Side-chain edits to a minibinder against a mycobacterial PE cleavage protein A domain

The binder covers a largely nonpolar surface of the target, made up of an exposed strand edge and the short helices and loops around it. The target is the PE cleavage protein A C-terminal domain-containing protein from Mycobacterium, and the sequence used may be a single domain of it. Every structure and binding outcome described here is computed, and none is measured.

Target sequence: MGGHANVVTTALPGQLNEGELINVPQGYLQFGPNTGTPITSVTGAPITTLDVQFGGYDPLGPYYPVTSIVDSGGNHGTIPGIILGTGQTSGIVPPGTTISISTNNNQTLLYSYTTTATDSPVVTGNVPMNTGLMPFALGPVYISNSPSGVGAVVFNYPPP

Starting design, a 69-residue minibinder: QLPVEIDESGDNIKVKLSSEDLKKIAKFILKMQYKRDTKSDDFDYDDYSEEYEEFLEILEAVAKAKAKR

Predicted starting complex, target first:
Amino acid sequence: MGGHANVVTTALPGQLNEGELINVPQGYLQFGPNTGTPITSVTGAPITTLDVQFGGYDPLGPYYPVTSIVDSGGNHGTIPGIILGTGQTSGIVPPGTTISISTNNNQTLLYSYTTTATDSPVVTGNVPMNTGLMPFALGPVYISNSPSGVGAVVFNYPPP
Amino acid sequence: QLPVEIDESGDNIKVKLSSEDLKKIAKFILKMQYKRDTKSDDFDYDDYSEEYEEFLEILEAVAKAKAKR
């Protein structure tokens, strides 16, 4: 039983300790203030509530809130079968399915895509959704050490 | 072992990393943040000792780059 959760960027001087930008599209880790253009943010990462919609994004809902892990689990992660409404507990989300992921706190669209036979989340039983690489692959993700001391994750628009 | 390309721009320092290293570091940072925020014991640095050592090496390189300014 070990673990010392506080060995993070807080050891860096000045503004470098404000957070980390994980920029998979451009291949770098950046310390300091966020330099991306924020879409929105969530707290409680890596475990947070995200909203899922199928068949395209509808800002009026309904939104299906799902306990989610922001993590690089697999390329397209996993989705619990119960929210598909098909009875699946294994396999992949059927090809041709449009999936839209939004923040639960303010229903801000993070990303949307249409599944194919090779690019689809794995269907699971009744466990948290795993985003996989999708949020990281679509734009820089900023992990803030501030403002609350609670794990804030800022999703940014893709770089120009 | 460590990336040699460190770039300073304003209040930021960038470190070039391979895609594999970025994935590992991202996962590690998010789990550190989860443990700190929830005070959970379900994250153990010993289970991530390689990622932790790599992250400390990156932090040291960044700190050295800042000190030379």

In the starting model, the binder's second strand and the loop after it pair with the target: I13, V15 and L17 form backbone hydrogen bonds with target F31, L29 and G27, respectively. The first helix crosses target I22, L133, F136 and I143 and reaches target P46 and I47. The second helix covers target T9, L12, L16 and F31. Each mutant is built on the best design so far and compared with it. Residues belong to the binder unless marked as the target's.

Mutant 1. Provided K23Q is present, the binder's hold on the target is predicted to stay about the same. In the first helix, lysine and glutamine both rest against target L133, and the mutant adds a hydrogen bond from its backbone to target S72. The positive charge appears dispensable, and the starting design is retained.

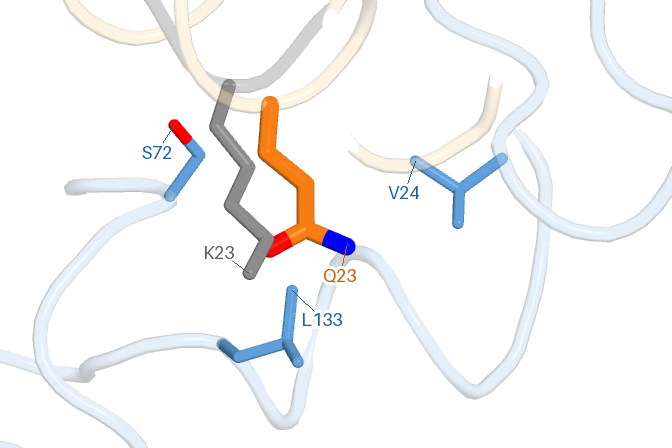
K23Q with target V24, S72 and L133; in the close-ups the old side chain is gray, the new one orange and the target's residues blue. Throughout, dashed lines are the polar contacts of just the one model drawn; the text counts only contacts that most of the models share.

Mutant 2. If we introduce K16F, what we see is tighter predicted binding. On the second strand, lysine only grazes target G27 and Y28, whereas phenylalanine settles against Y28. An aromatic ring offers that tyrosine a broad nonpolar face with less flexibility than lysine, which probably explains the gain. D11 meanwhile loses its hold on target Q15 and P33. K16F is carried forward.

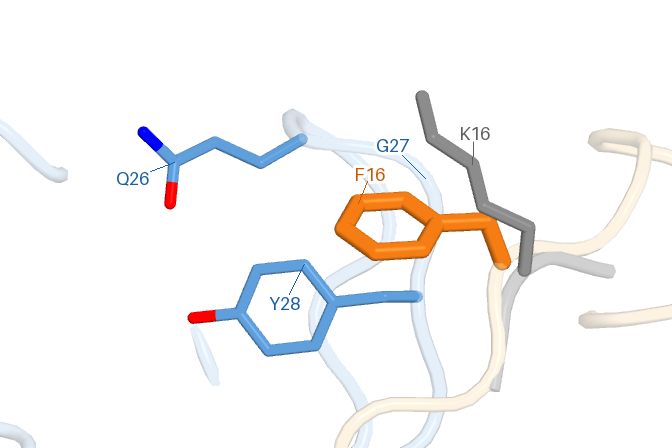
K16F with target Q26, G27 and Y28.

Mutant 3. For predicted binding, K23T is inconsequential. In the best design so far, K23 touches target L133 and its backbone hydrogen-bonds to target S72. Threonine preserves both interactions and also leans on S72. A long side chain therefore seems unnecessary here. The edit is not kept.

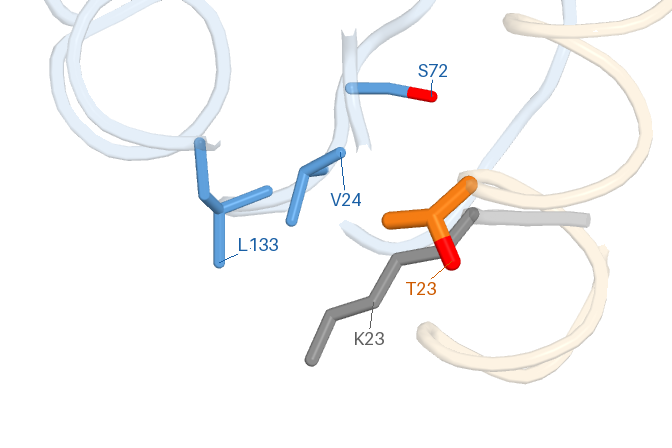
K23T with target V24, S72 and L133.

Mutant 4. Computed for K27L: essentially unaltered binding to the target. This first-helix position hydrogen-bonds to target S72 through its backbone, which lysine and leucine can do equally well. Leucine finds no new nonpolar partner, and K27 stays.

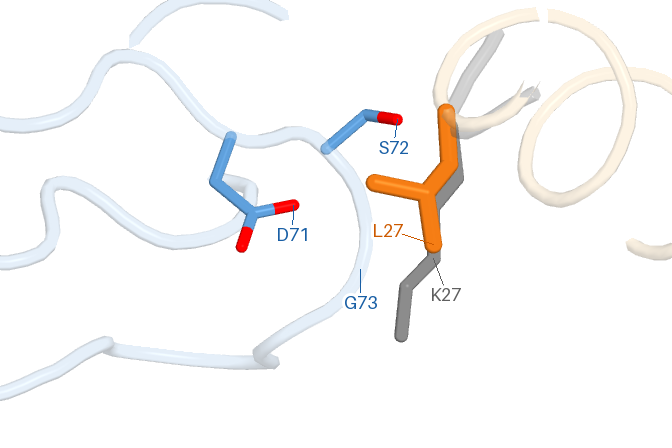
K27L with target D71, S72 and G73.

Mutant 5. If L56I goes ahead, the best design so far is predicted to be matched as a binder. Leucine, in the second helix, lies against target V7, while isoleucine only brushes target V8. Elsewhere, Q33 gains contact with target G151. The close fit to V7 seems to contribute little, and the edit is set aside.

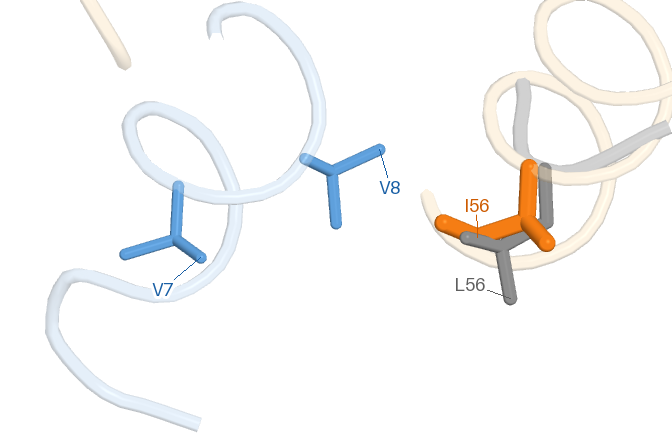
L56I with target V7 and V8.

Mutant 6. Predicted binding strength for L30I+Y45F seems level with the best design so far. In the first helix, isoleucine keeps leucine's contacts with target D71 and F136 but exchanges target I143 for P46. Position 45, in the second helix, merely skims target H4 with or without its hydroxyl, and M32 gains contact with target A5. Both edits are conservative, and neither is kept.

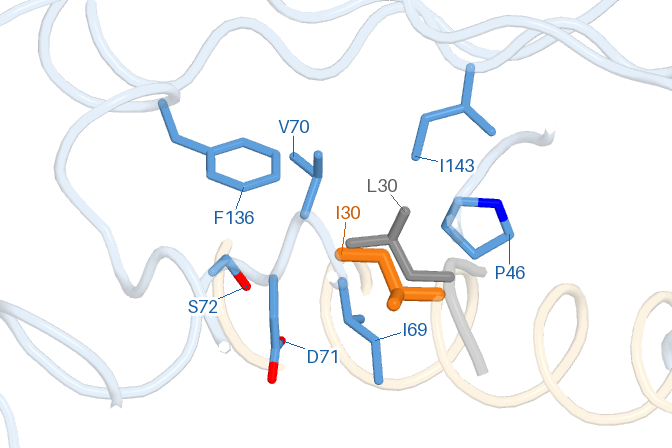
L30I with target P46, I69, V70, D71, S72, F136 and I143.

Mutant 7. Provided L30V is present, the binder's grip is expected to hold steady. The smaller valine touches target P46 and D71, giving up leucine's reach to target F136 and I143. Together with the preceding mutant, this suggests that the site accepts several aliphatic shapes. L30 remains.

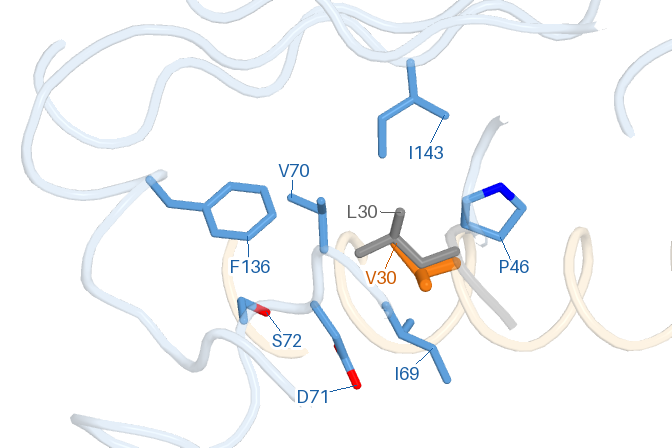
L30V with target P46, I69, V70, D71, S72, F136 and I143.

Mutant 8. If we introduce D11E+K66R, the model shows steady binding. The loop residue D11 has only glancing contacts, and the longer glutamate reaches target Q15. Near the end of the second helix, arginine lies against target P13 where lysine meets target L16, and F55 gains contact with target T9. Both charges are conserved and the rearrangement brings no evident net gain, so the pair is dropped.

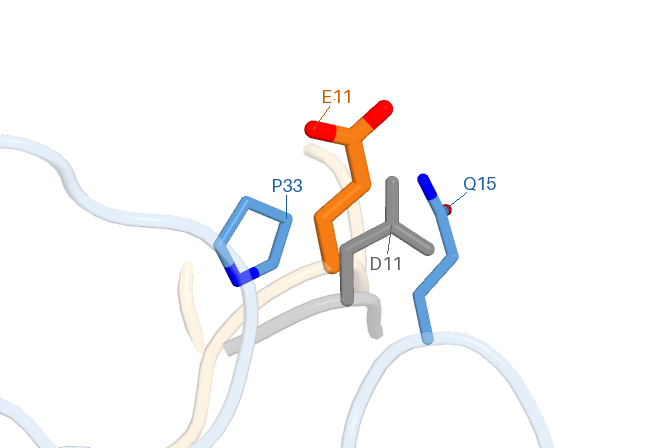
D11E with target Q15 and P33.

Mutant 9. For binding to the target, Y45Q is predicted to make little difference. Tyrosine is only in faint contact with target H4 in the best design so far, and glutamine has no persistent partner on the target. There is apparently little to lose by removing the ring. Y45 is retained.

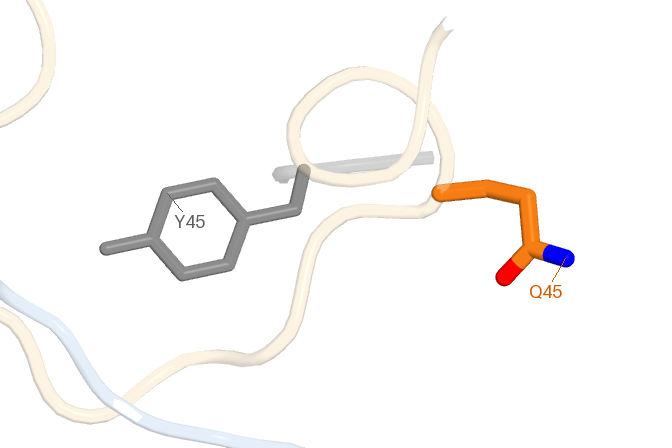
Y45Q, with the old binder laid onto the new pose and no target residue close enough to be drawn.

Mutant 10. Computed for F55Y: binding much as before. Either ring, projecting from the second helix, rests against target F31, and the tyrosine hydroxyl adds a hydrogen bond to target E20. That bond may only repay the cost of taking water away from the two polar groups. The edit is not adopted.

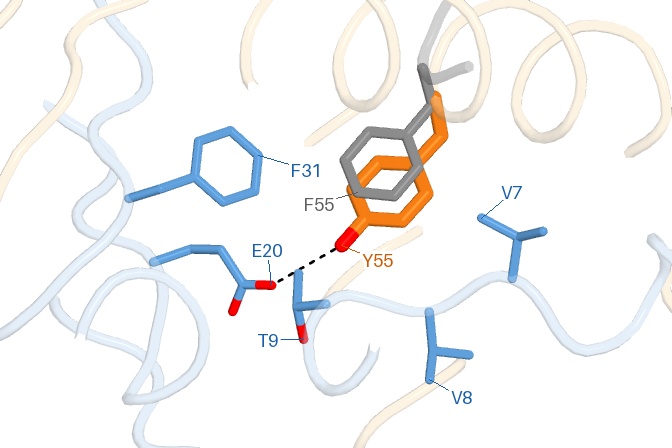
F55Y with target V7, V8, T9, E20 and F31.

Mutant 11. If L56F goes ahead, the modelled binding is on a par with the best design so far. Phenylalanine lies against target V8 in place of leucine's contact with target V7. With leucine, isoleucine and phenylalanine all faring alike, this position seems insensitive to the shape of its nonpolar side chain. L56 stays.

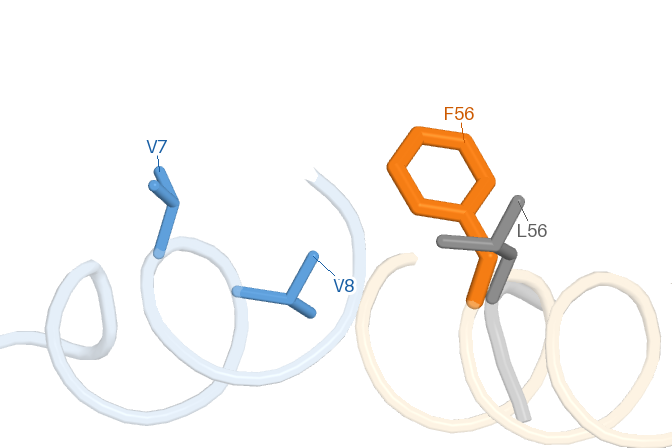
L56F with target V7 and V8.

Mutant 12. Predicted binding strength for Q33H+D37Q seems higher than for the best design so far. Both original residues, late in the first helix, touch the target only lightly. H33 hydrogen-bonds to target E20 and fits against target I143 and N145. Q37 contacts target G44, A45, I47 and V150 and hydrogen-bonds to the backbone of I47. Histidine can donate a hydrogen bond to a carboxylate, and glutamine is longer than aspartate and uncharged, so it plausibly suits a surface of backbone and nonpolar groups. Elsewhere, D11 regains target Q15, while N12 loses its bond to the backbone of target F31, K23 its bond to target S72, and I58 its contact with target L29. Neither edit is tested alone, so the gain belongs to the pair, and both are carried forward.

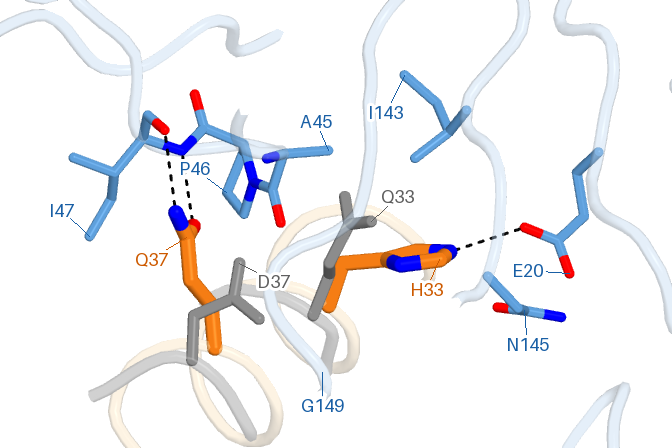
Q33H+D37Q with target E20, A45, P46, I47, I143, N145 and G149.

Mutant 13. Provided K27S+H33W is present, the predicted hold on the target is unchanged. Serine keeps the backbone hydrogen bond to target S72. Tryptophan, which also has a ring NH, preserves histidine's interactions with target E20, I143 and N145 and extends to target V8 and P46. However, I29 loses contact with target E20, and Q37 trades target G44 and V150 for P46. The gains and losses may cancel, and neither edit is kept.

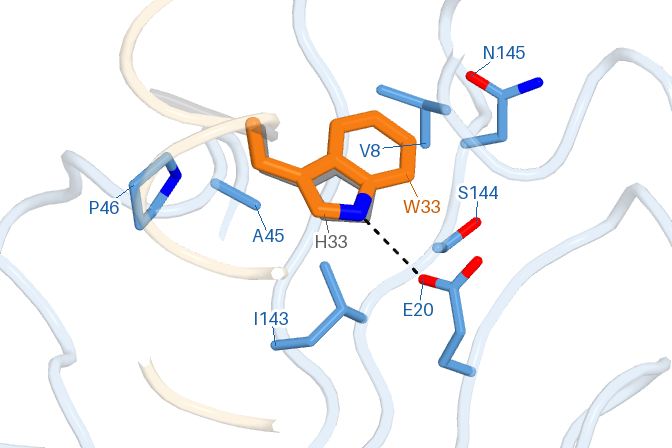
H33W with target V8, E20, A45, P46, I143, S144 and N145.

Mutant 14. If we introduce M32L, we see no real shift in predicted binding. Methionine, in the first helix, just reaches target A5, whereas leucine sits against target V8. Y45 gains a hydrogen bond to the backbone of target A5, and Q37 loses contact with target G44. These small changes appear to add up to little, and M32 remains.

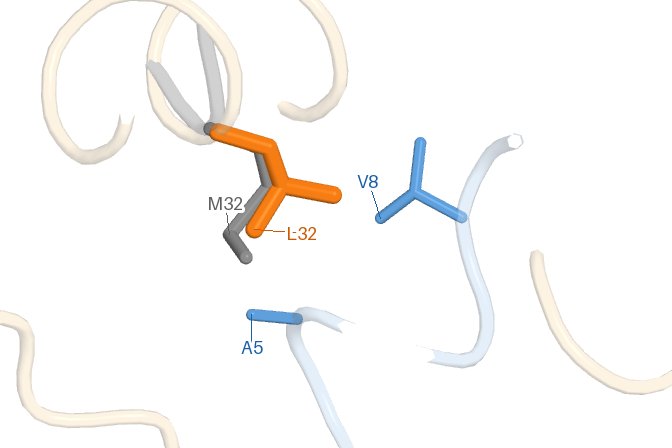
M32L with target A5 and V8.

Mutant 15. For predicted binding, T38K is neutral. At the end of the first helix, lysine makes fuller contact with target I47 than threonine does, presumably through its long aliphatic stem. M32 gains target V8, but Q37 lets go of target G44 and V150. Y34 and Q37 already cover target I47, so further contact may be worth little. The edit is set aside.

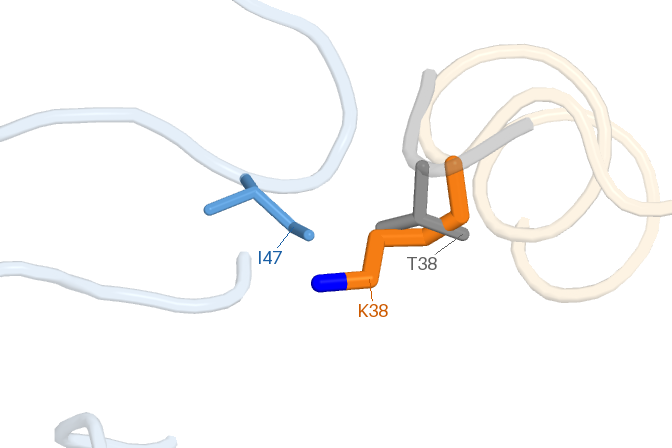
T38K with target I47.

Mutant 16. Computed for K23L: comparable binding to the target. Lysine rests on target L133, while leucine only grazes target V24 and L133. Although these neighbours are nonpolar, a more hydrophobic side chain does not fit them more closely in this model. K23 stays.

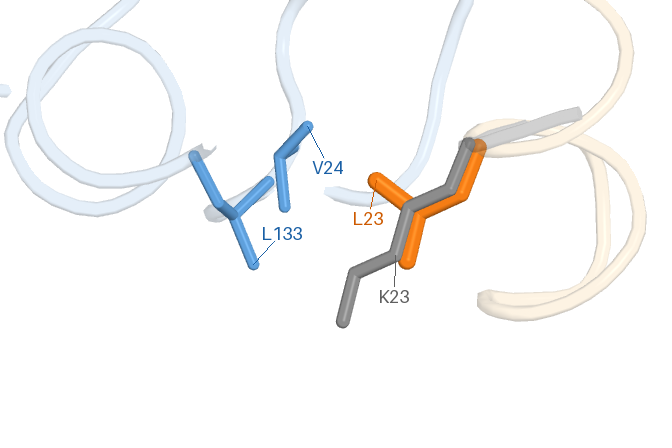
K23L with target V24 and L133.

Mutant 17. If L17M+K23L goes ahead, the best design so far is expected to be equalled. M17, in the loop after the second strand, keeps the backbone hydrogen bond with target G27. L23 meets target V24 in place of L133, and its backbone bonds to target S72. L22 gains target I22 and M32 gains target V8, while Q37 loses target G44 and V150. The contacts at position 23 again shift without evident benefit, and the pair is not kept.

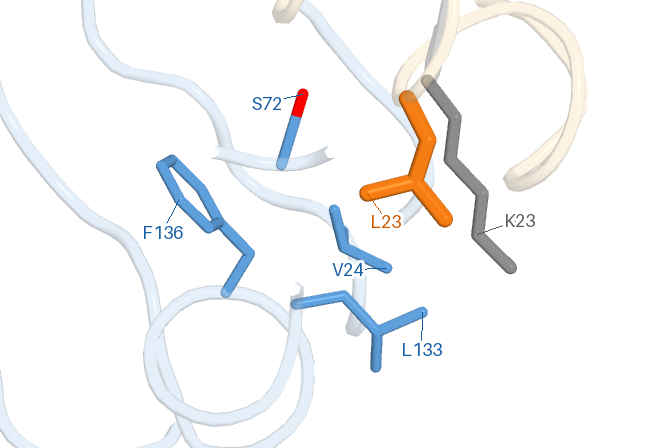
K23L with target V24, S72, L133 and F136.

Mutant 18. Predicted binding strength for I13L seems lower than for the best design so far. Leucine retains the second strand's backbone hydrogen bond with target F31 but loses isoleucine's contact with target L16. That loss is a likely cause, and the branch near isoleucine's backbone also suits a strand better. N12 regains its bond to the backbone of target F31. Q37 loses target V150, although other mutants do so without penalty. I13 is retained.

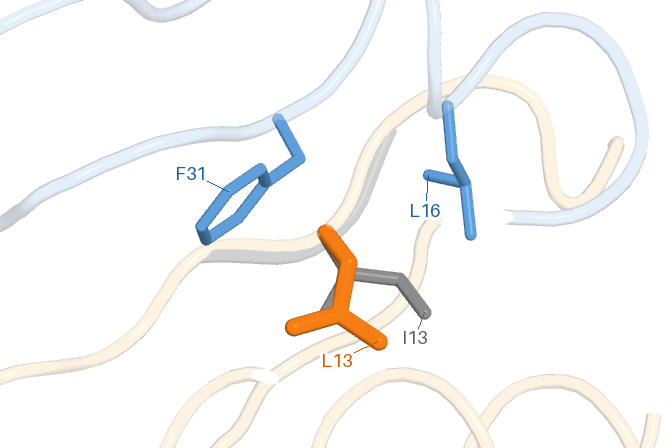
I13L with target L16 and F31.

Mutant 19. Provided L17M is present, this time alone, the binder's hold is predicted to be maintained. Methionine keeps the backbone hydrogen bond with target G27 and adds contact with target L29, while Q37 loses target G44. The main contribution here probably comes from the backbone, which both residues share. The edit is not adopted.

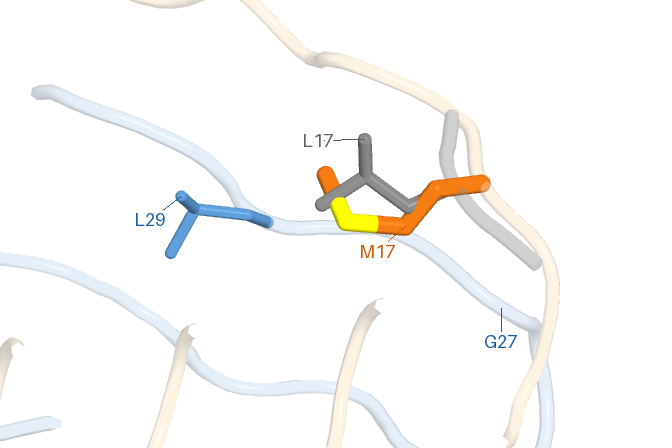
L17M with target G27 and L29.

The best design overall is mutant 12, which carries K16F+Q33H+D37Q. It is predicted to bind far better than the starting design, and its interface is modelled with confidence.

Final design: QLPVEIDESGDNIKVFLSSEDLKKIAKFILKMHYKRQTKSDDFDYDDYSEEYEEFLEILEAVAKAKAKR

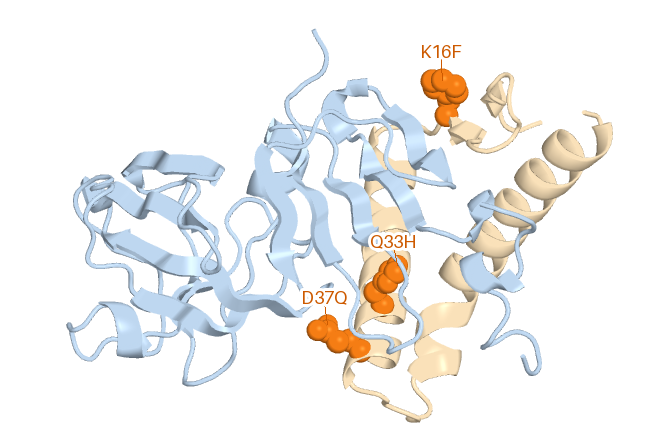
The whole final complex, with the target pale blue, the binder pale orange and the side chains that differ from the start as orange spheres.

Against this target, the predictions favor a strand whose backbone pairs with target G27, L29 and F31, supported by well-fitted side chains. These are isoleucine at position 13, against target L16, and the aromatic phenylalanine at position 16, against target Y28. At the far end of the first helix they favor, as a pair, a hydrogen-bonding ring at position 33 for target E20 and a neutral amide at position 37 for the backbone of target I47.

Nonpolar side chains complete the modelled interface. L22, A26, L30 and Y34 cover target V24, I22, F136 and P46, respectively, while F55, I58, L59 and V62 gather around target F31. Of these, only positions 30 and 55 are varied, and both accept similar residues.

The predictions argue against leucine at position 13, lysine at position 16, and the original combination of Q33 and D37. They show no clear benefit from the substitutions tried at positions 11, 17, 23, 27, 32, 38, 45, 56 and 66. An extra contact or hydrogen bond often leaves computed binding unchanged, and the gains come where loosely placed side chains give way to ones that match the shape and chemistry of the target.